# Designing a nanobody against aspartate ammonia-lyase

The target is a bacterial protein annotated as aspartate ammonia-lyase, possibly just one domain of it.

Target sequence: MPKAISRNKTARGNSAQFFVAGELCRRGHSAVVTLGNTPNTDILCSNEEGTRFVHVQVKTYVPGNRTVTVGIKAEKDFGKNFIWVLAGIPAADSNQPFEYYIVPSALVAENVAESHRLWLADAERLQKSRKDSTVRVIHIPPSTSYNGWSIDAFKNRWDLIDALLANPV

Starting nanobody: QVQLQESGGGLVQAGGSLRLSCAASGNTSSIKSMGWYRQAPGKEREFVAAIDTYDGTYYADSVKGRFTISRDNAKNTVYLQMNSLKPEDTAVYYCASPILNYWGQGTQVTVSS

Here is the predicted structure of the unmutated complex.
């Protein structure tokens, strides 16, 4: 029997990066997918003039998942010009639509850290043992974080990247 | 500990405007971003607007173009300017600091047709 459609994590991640870079180019920007050895940057995006830049980190999930893993580095605010794109890439044989959430680093940093802190504090209140770790997640709508935060307002917000690349007037 | 106090709610006719204020007091040096949320009777609390530490602003689709969030750091106060109000905007409005999981007591906004 031929192998079922593969759940290859590398291929799905590459797919997400190419689709995200493709959308940034379609919007009139210059987007370069890095070679995979550039820390914290999957895509470097610039305006047409090459005078403004946005660093993009892509994290991939399957539509229907409650969370996407982002790691402890997500608690760091990498600055105004650093954007997380959370890409829901369906299996090739799925009817589910692609999903994209465009979330600024500052909001990711503080909400991921607070959600993890509350998660640990809840274990203490419930007298459960939970080991602190480097795992951090973002909840995918309709799921919400422990502090009630939702990324639903950031769905398809490519305009946030457009605004950062716009020349000041 | 941080205390958040909303003000500026009230009754207004459709098409009107209100400005909400959220004053933060106490140990406010750790506050980075602030947001507004609302809850209509019988509904879940929903996000309205947020302002981050870089003065980046974010809005729910239902209020974009009508509402404006702003901040006065000298006063530790965040504002929500609400224009072109609709009956669907009727709710209790809460300000919040997500990093501290603090919520204000809420201010009622009622928009009559």
């Amino acid at each position: 029997m031929p192998k079922a459609i593969s759940r290859n994590k590398t291929a799905r991640g590459n797919s997400a990066q190419f689709f995200v870079a493709g959308e940034l180019c379609r919007r009139g920007h210059s987007a370069v997918v890095t070679l995979g050895n550039t820390p914290n940057t999957d895509i470097l995006c610039s305006n047409e003039e090459g005078t403004r830049f946005v660093h993009v980190q892509v994290k991939t999930y399957v539509p229907g998942n409650r969370t996407v893993t982002v790691g402890i580095k997500a608690e760091k605010d990498f600055g105004k010009n650093f954007i997380w794109v959370l890409a829901g890439i369906p299996a090739a044989d799925s009817n589910q639509p692609f999903e994209y959430y465009i979330v600024p680093s500052a909001l990711v940093a503080e909400n991921v850290a607070e959600s993890h802190r509350l998660w640990l504090a809840d274990a203490e209140r419930l007298q459960k043992s939970r080991k602190d770790s480097t795992v951090r997640v973002i909840h995918i709508p309709p799921s919400t974080s422990y502090n009630g935060w939702s990324i639903d307002a950031f769905k398809n917000r490519w305009d946030l990247i457009d605004a950062l690349l716009a020349n000041p007037v | 500990q941080v205390q958040l106090q909303e003000s500026g709610g009230g009754l207004v006719q459709a098409g009107g405007s209100l400005r909400l204020s959220c004053a933060a007091s106490g140990n406010t040096s750790s506050i980075k971003s602030m947001g507004w949320y609302r809850q209509a009777p019988g509904k879940e609390r929903e996000f309205v607007a947020a302002i981050d530490t870089y003065d980046g602003t974010y809005y729910a689709d239902s209020v974009k173009g009508r509402f404006t969030i702003s901040r006065d750091n000298a006063k530790n106060t965040v504002y929500l300017q609400m224009n072109s109000l609709k009956p669907e905007d009727t709710a209790v409005y809460y300000c919040a600091s997500p990093i501290l999981n603090y919520w204000g007591q809420g201010t009622q906004v009622t928009v009559s047709s």

The target's site spans helical residues (A106, L107, E110, N111, E114, D159, L160), strand residue P104 and loop residues (D77, G79, K80, N147, W149, A153, F154, R157). Numbering is sequential along each chain, not by an antibody scheme.

All structures and outcomes here are computed predictions, untested in the laboratory. Each variant is built from and compared with the reference, the best design so far. Substitutions are always in the nanobody, whose binding loops are CDR1, CDR2 and CDR3.

## Position 33 and the CDR2 tyrosines

What does S33R, in CDR1, do to binding?

Result: Predicted affinity is lower. S33 hydrogen-bonds to target E110, whereas the arginine variant has no reliable binding pose. Arginine complements glutamate in charge, but may be too long for this spot.

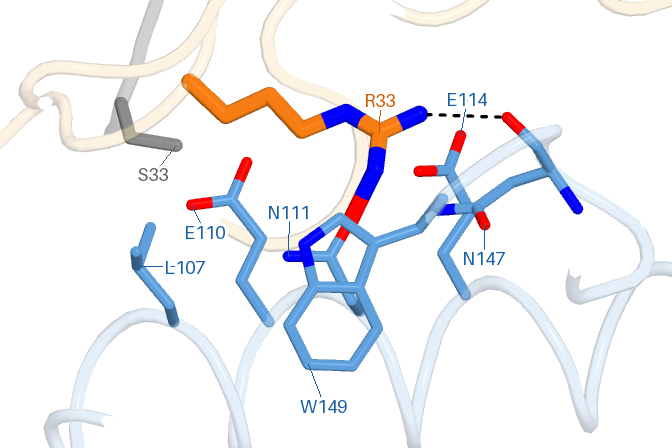
S33R beside target E110, N111 and W149, with the old side chain gray, the new one orange and target residues blue. Here and below, any dashes link polar atoms that lie close in one sampled model; some don't hold up in repeat predictions, and the text doesn't count them.

How does Y54W/Y58K/I99K, spanning CDR2 and CDR3, fare?

Result: It is a predicted loss. In the reference, Y54 hydrogen-bonds to target D77, Y58 lies against a hydrophobic patch, and I99 touches target E110. The variant cannot be placed confidently, and no single substitution can be blamed.

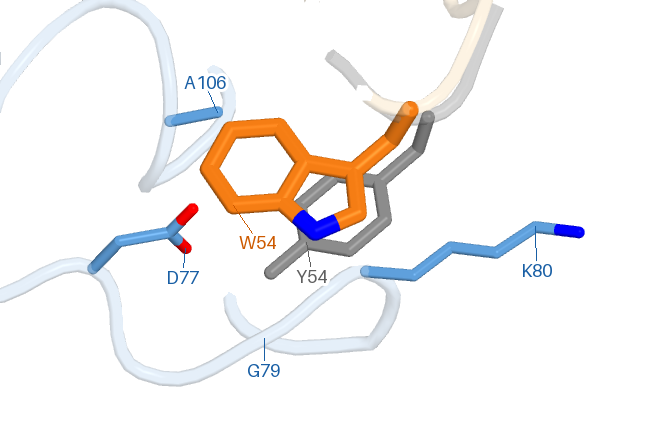
Y54W overlaid on the reference pose, near target D77, G79, K80 and A106.

What follows from Y54K alone?

Result: Predicted affinity falls. Besides its hydrogen bond, the tyrosine rests against target D77, G79, K80 and A106. With lysine the pose becomes uncertain, suggesting that a flexible, positive side chain cannot replace the ring, even near an aspartate.

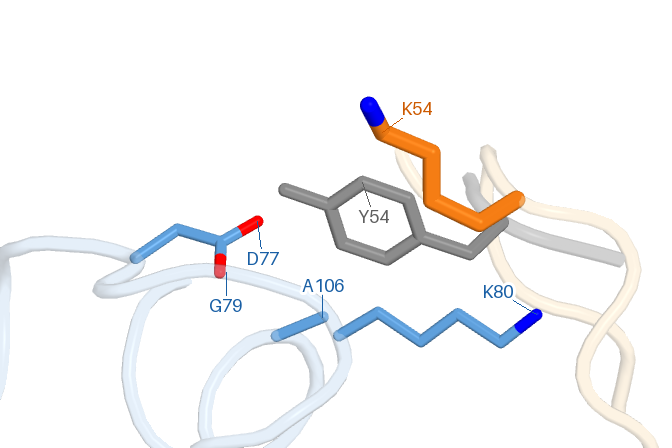
Y54K overlaid on the reference pose, beside target D77 and K80.

What is the effect of Y58S?

Result: The variant shows a predicted loss. Y58 covers target P104, L107, F154 and L160, and no dependable complex emerges with serine, which is probably too small and polar for this hydrophobic patch.

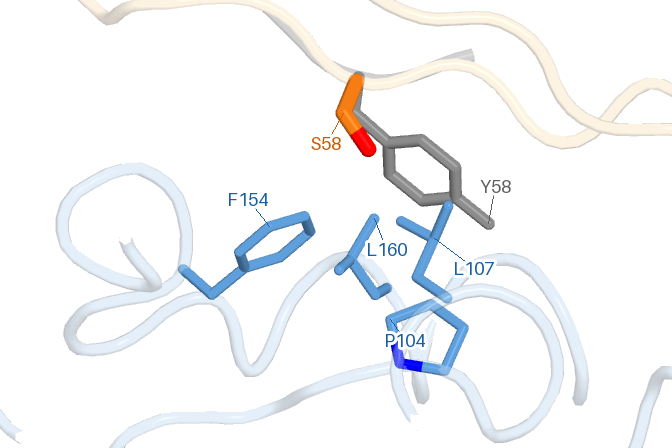
Y58S overlaid on the reference pose, with target P104, L107, F154 and L160.

How does S33K compare with the reference?

Result: Its predicted affinity is lower. Lysine replaces the serine that bonds to target E110 and, like arginine, leaves the pose unresolved. Fit seems to matter more here than opposite charge.

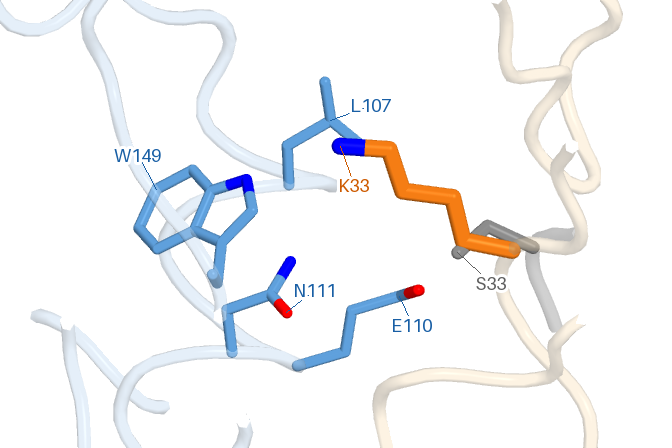
S33K overlaid on the reference pose, near target L107, E110, N111 and W149.

## Across the binding loops

What happens with T53R/Y59S/N101G, in CDR2 and CDR3?

Result: A large predicted gain makes this the reference. T53 only grazes target D77 and A106, while R53 forms a salt bridge with D77 and rests on A106. S59 trades the tyrosine's glancing contacts for a backbone hydrogen bond to target R157. N101 brushes target E114, and G101 has no persistent contact.

Elsewhere, framework K64, initially near the like-charged target R157, gains a salt bridge with target D159. Binder P98 and I99 gain contacts with target W149 and N111, respectively. The new charge pairs plausibly help, but the substitutions' contributions cannot be separated.

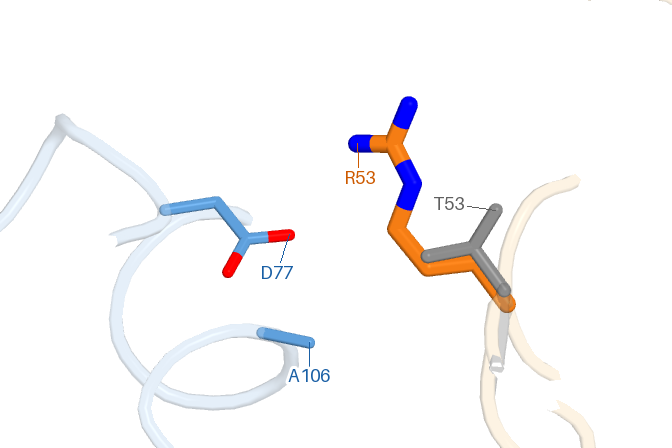
T53R beside target D77 and A106.

What does S33W/S59R/I99L, with a substitution in each loop, do?

Result: Predicted affinity is much lower. The replaced S33, S59 and I99 hydrogen-bond to target E110, R157 and N147, respectively, and the variant finds no convincing pose. Crowding at position 33 would fit the earlier results, though any of the substitutions could contribute.

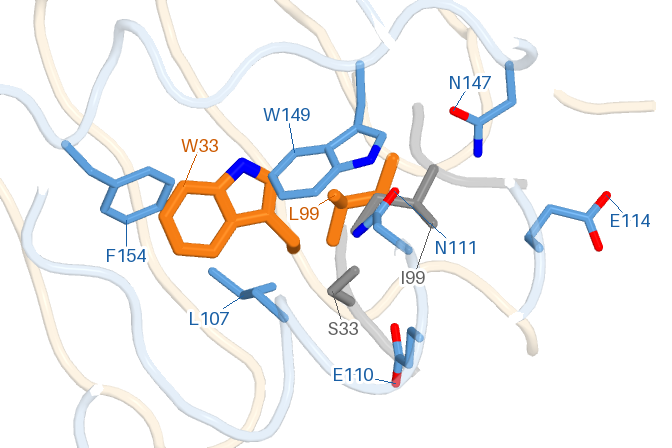
I99L and S33W among target residues including E110, N111, N147 and W149.

How does T28I, in CDR1, affect the design?

Result: Predicted affinity is higher, and T28I is carried forward. Neither threonine nor isoleucine contacts the target consistently. Binder L100 gains a backbone hydrogen bond to target N147, but the contacts do not explain how position 28 would cause that.

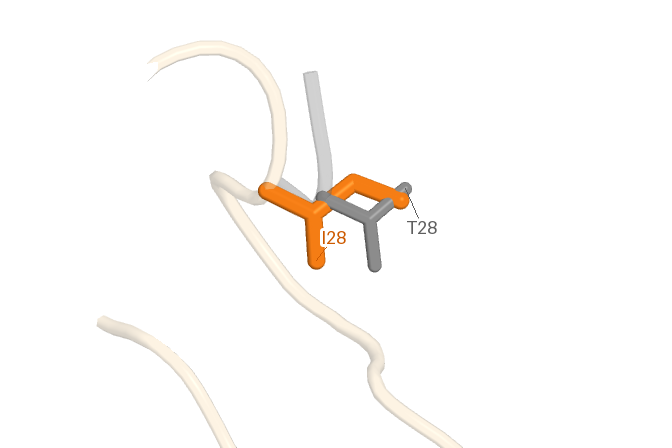
T28I, with no target residue close enough to be drawn.

What comes of L100F, in CDR3?

Result: The predicted loss is large. Phenylalanine retains leucine's contact with target E114 but lacks its backbone hydrogen bond to target N147. Binder S33 also loses its backbone bond to target E110, so the bulkier ring may disturb how both loops sit.

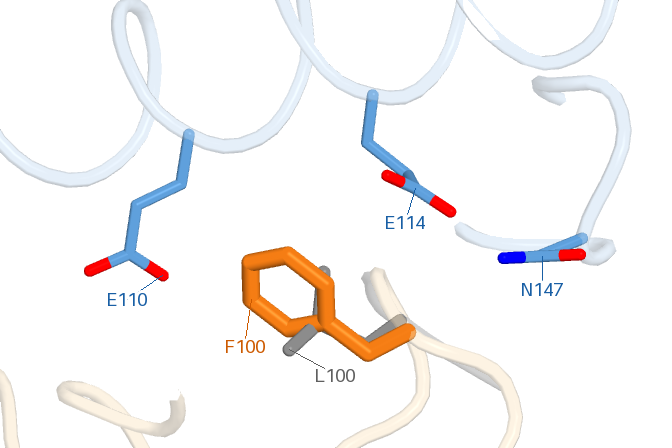
L100F near target E110, E114 and N147.

Where does K32T/S33T/Y54K, in CDR1 and CDR2, leave the design?

Result: Predicted affinity drops sharply. In the reference, K32 leans on target E110, S33 hydrogen-bonds to it, and Y54 bonds to target D77. The variant's placement is uncertain. Y54K is unfavorable alone in the starting design, but the threonines' effects are unknown.

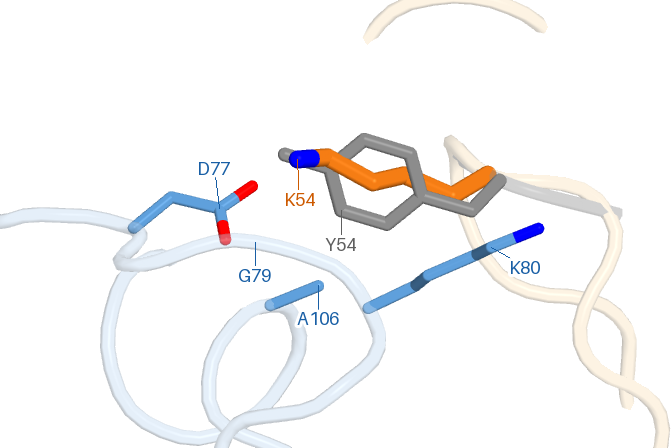
Y54K overlaid on the reference pose, with target D77, G79, K80 and A106.

How does S33G/Y58D/S59G, in the same loops, perform?

Result: It brings a large predicted loss, with no trustworthy pose. The serines bond to target E110 and R157, and Y58 covers target P104, F154 and L160. Aspartate probably suits that nonpolar surface poorly, and glycines may loosen the loops, but neither effect is isolated.

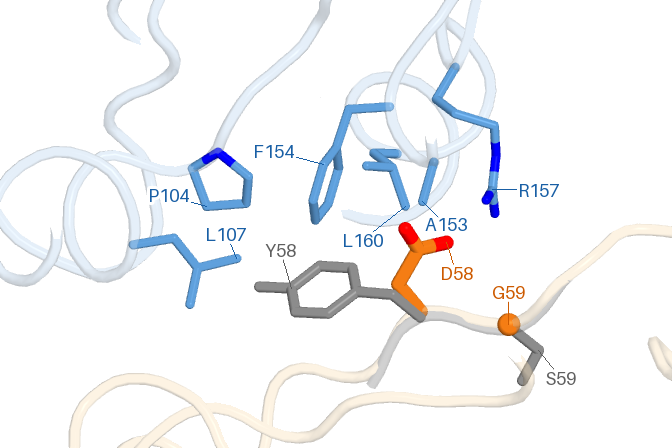
Y58D and S59G overlaid on the reference pose, near target P104, F154, R157 and L160.

## CDR3 and position 54

What does S97P, at the base of CDR3, do?

Result: Predicted affinity is far lower. Serine only skims target E110, and proline makes no lasting contact. Yet the pose shifts, and binder I99 loses its packing against target E110 and N111 and its backbone bond to N147. Proline's constrained backbone may reshape the loop.

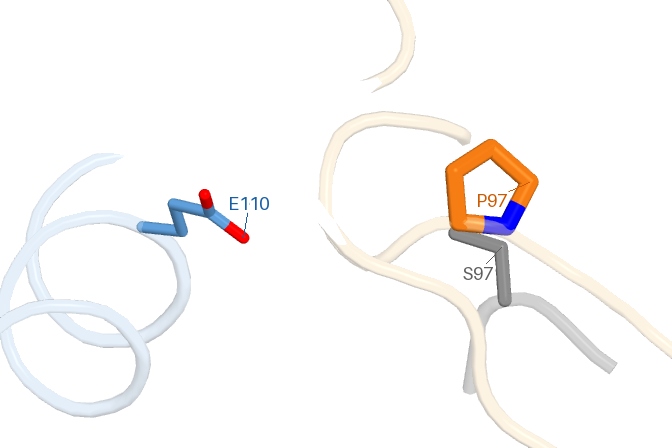
S97P beside target E110.

What is the outcome of Y54H, in CDR2?

Result: It gives a predicted gain and becomes the reference. Histidine keeps the hydrogen bond to target D77 and the packing against D77, G79 and K80. It gives up target A106, which binder D52 now touches. A smaller polar ring may fit this loop more comfortably.

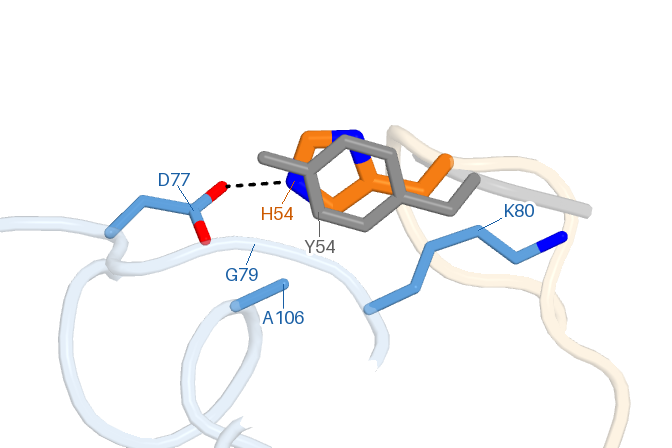
Y54H with target D77, G79, K80 and A106.

How does H54L/I99W/L100K compare?

Result: A large predicted loss follows, and the pose is unresolved. Leucine cannot reproduce histidine's side-chain hydrogen bonding near target D77. The replaced I99 and L100 lie along the target's E110–E114 stretch and bond to N147. Lost polarity, added bulk or new charge could each matter.

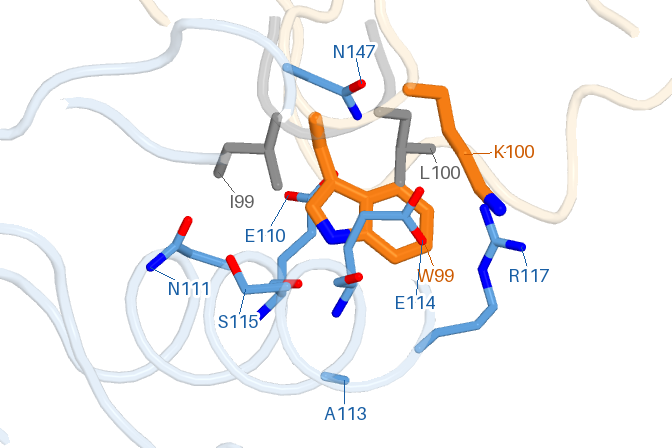
I99W and L100K overlaid on the reference pose, near target E110, E114, R117 and N147.

What happens with I99V?

Result: Predicted affinity is much lower. Valine still touches target E110 and N111 and adds E114, but loses W149 and the backbone bond to N147. Isoleucine's extra carbon may provide the reach that seats CDR3.

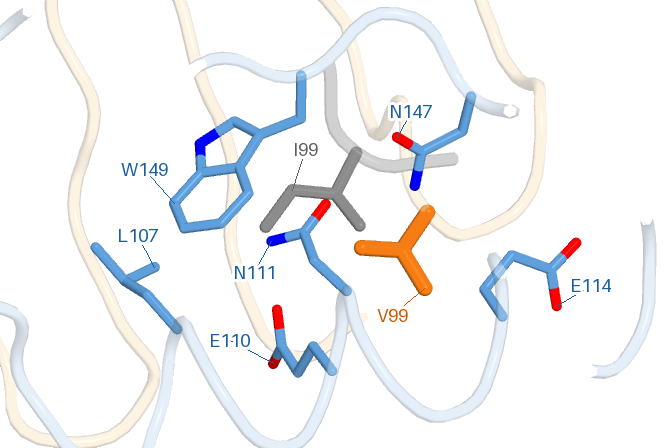
I99V near target E110, N111, E114, N147 and W149.

What happens with I99M?

Result: It is a predicted loss, though smaller than valine's. Methionine preserves the packing against target E110, N111 and W149 and adds L107, but also lacks the N147 bond. Extra packing apparently does not make up for isoleucine's fit.

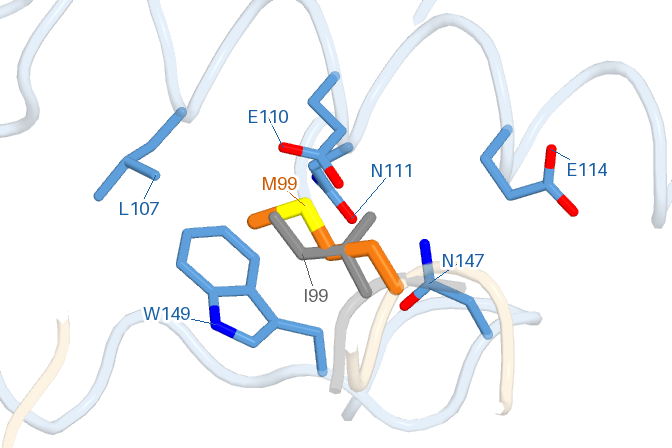
I99M near target L107, E110, N111, N147 and W149.

## The whole interface

The best design carries T28I/T53R/Y54H/Y59S/N101G. Its predicted affinity is far higher than the starting nanobody's, and its interface is modelled with confidence.

Final sequence: QVQLQESGGGLVQAGGSLRLSCAASGNISSIKSMGWYRQAPGKEREFVAAIDRHDGTYSADSVKGRFTISRDNAKNTVYLQMNSLKPEDTAVYYCASPILGYWGQGTQVTVSS

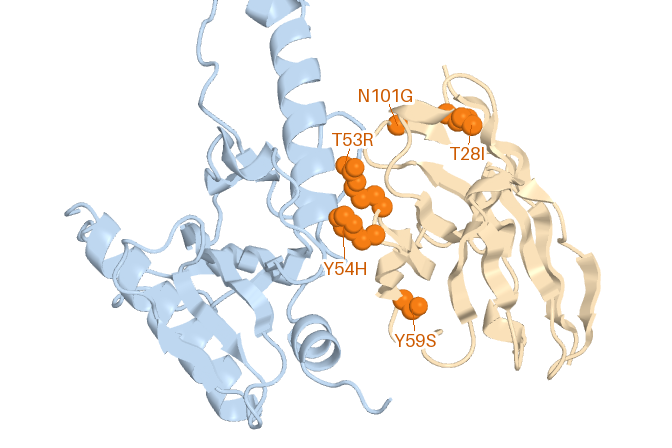
The final complex, with the target pale blue, the binder pale orange and side chains that differ from the start as orange spheres.

In CDR2, the predictions favor a polar ring at 54, preferably histidine, against target D77, and tyrosine at 58 over the hydrophobic patch. R53, which pairs with target D77, is supported only together with S59 and G101. In CDR1, they favor a small serine at 33 bonding to target E110 and, for unclear reasons, isoleucine at 28. In CDR3, they favor aliphatic I99 and L100, which lie against the target helix and make backbone hydrogen bonds to target N147.

They argue against long, positive side chains at 33 or 54 despite the nearby target acids, a small polar residue at 58, proline at 97, and even conservative substitutions at 99 or 100 that sacrifice the bonds to target N147.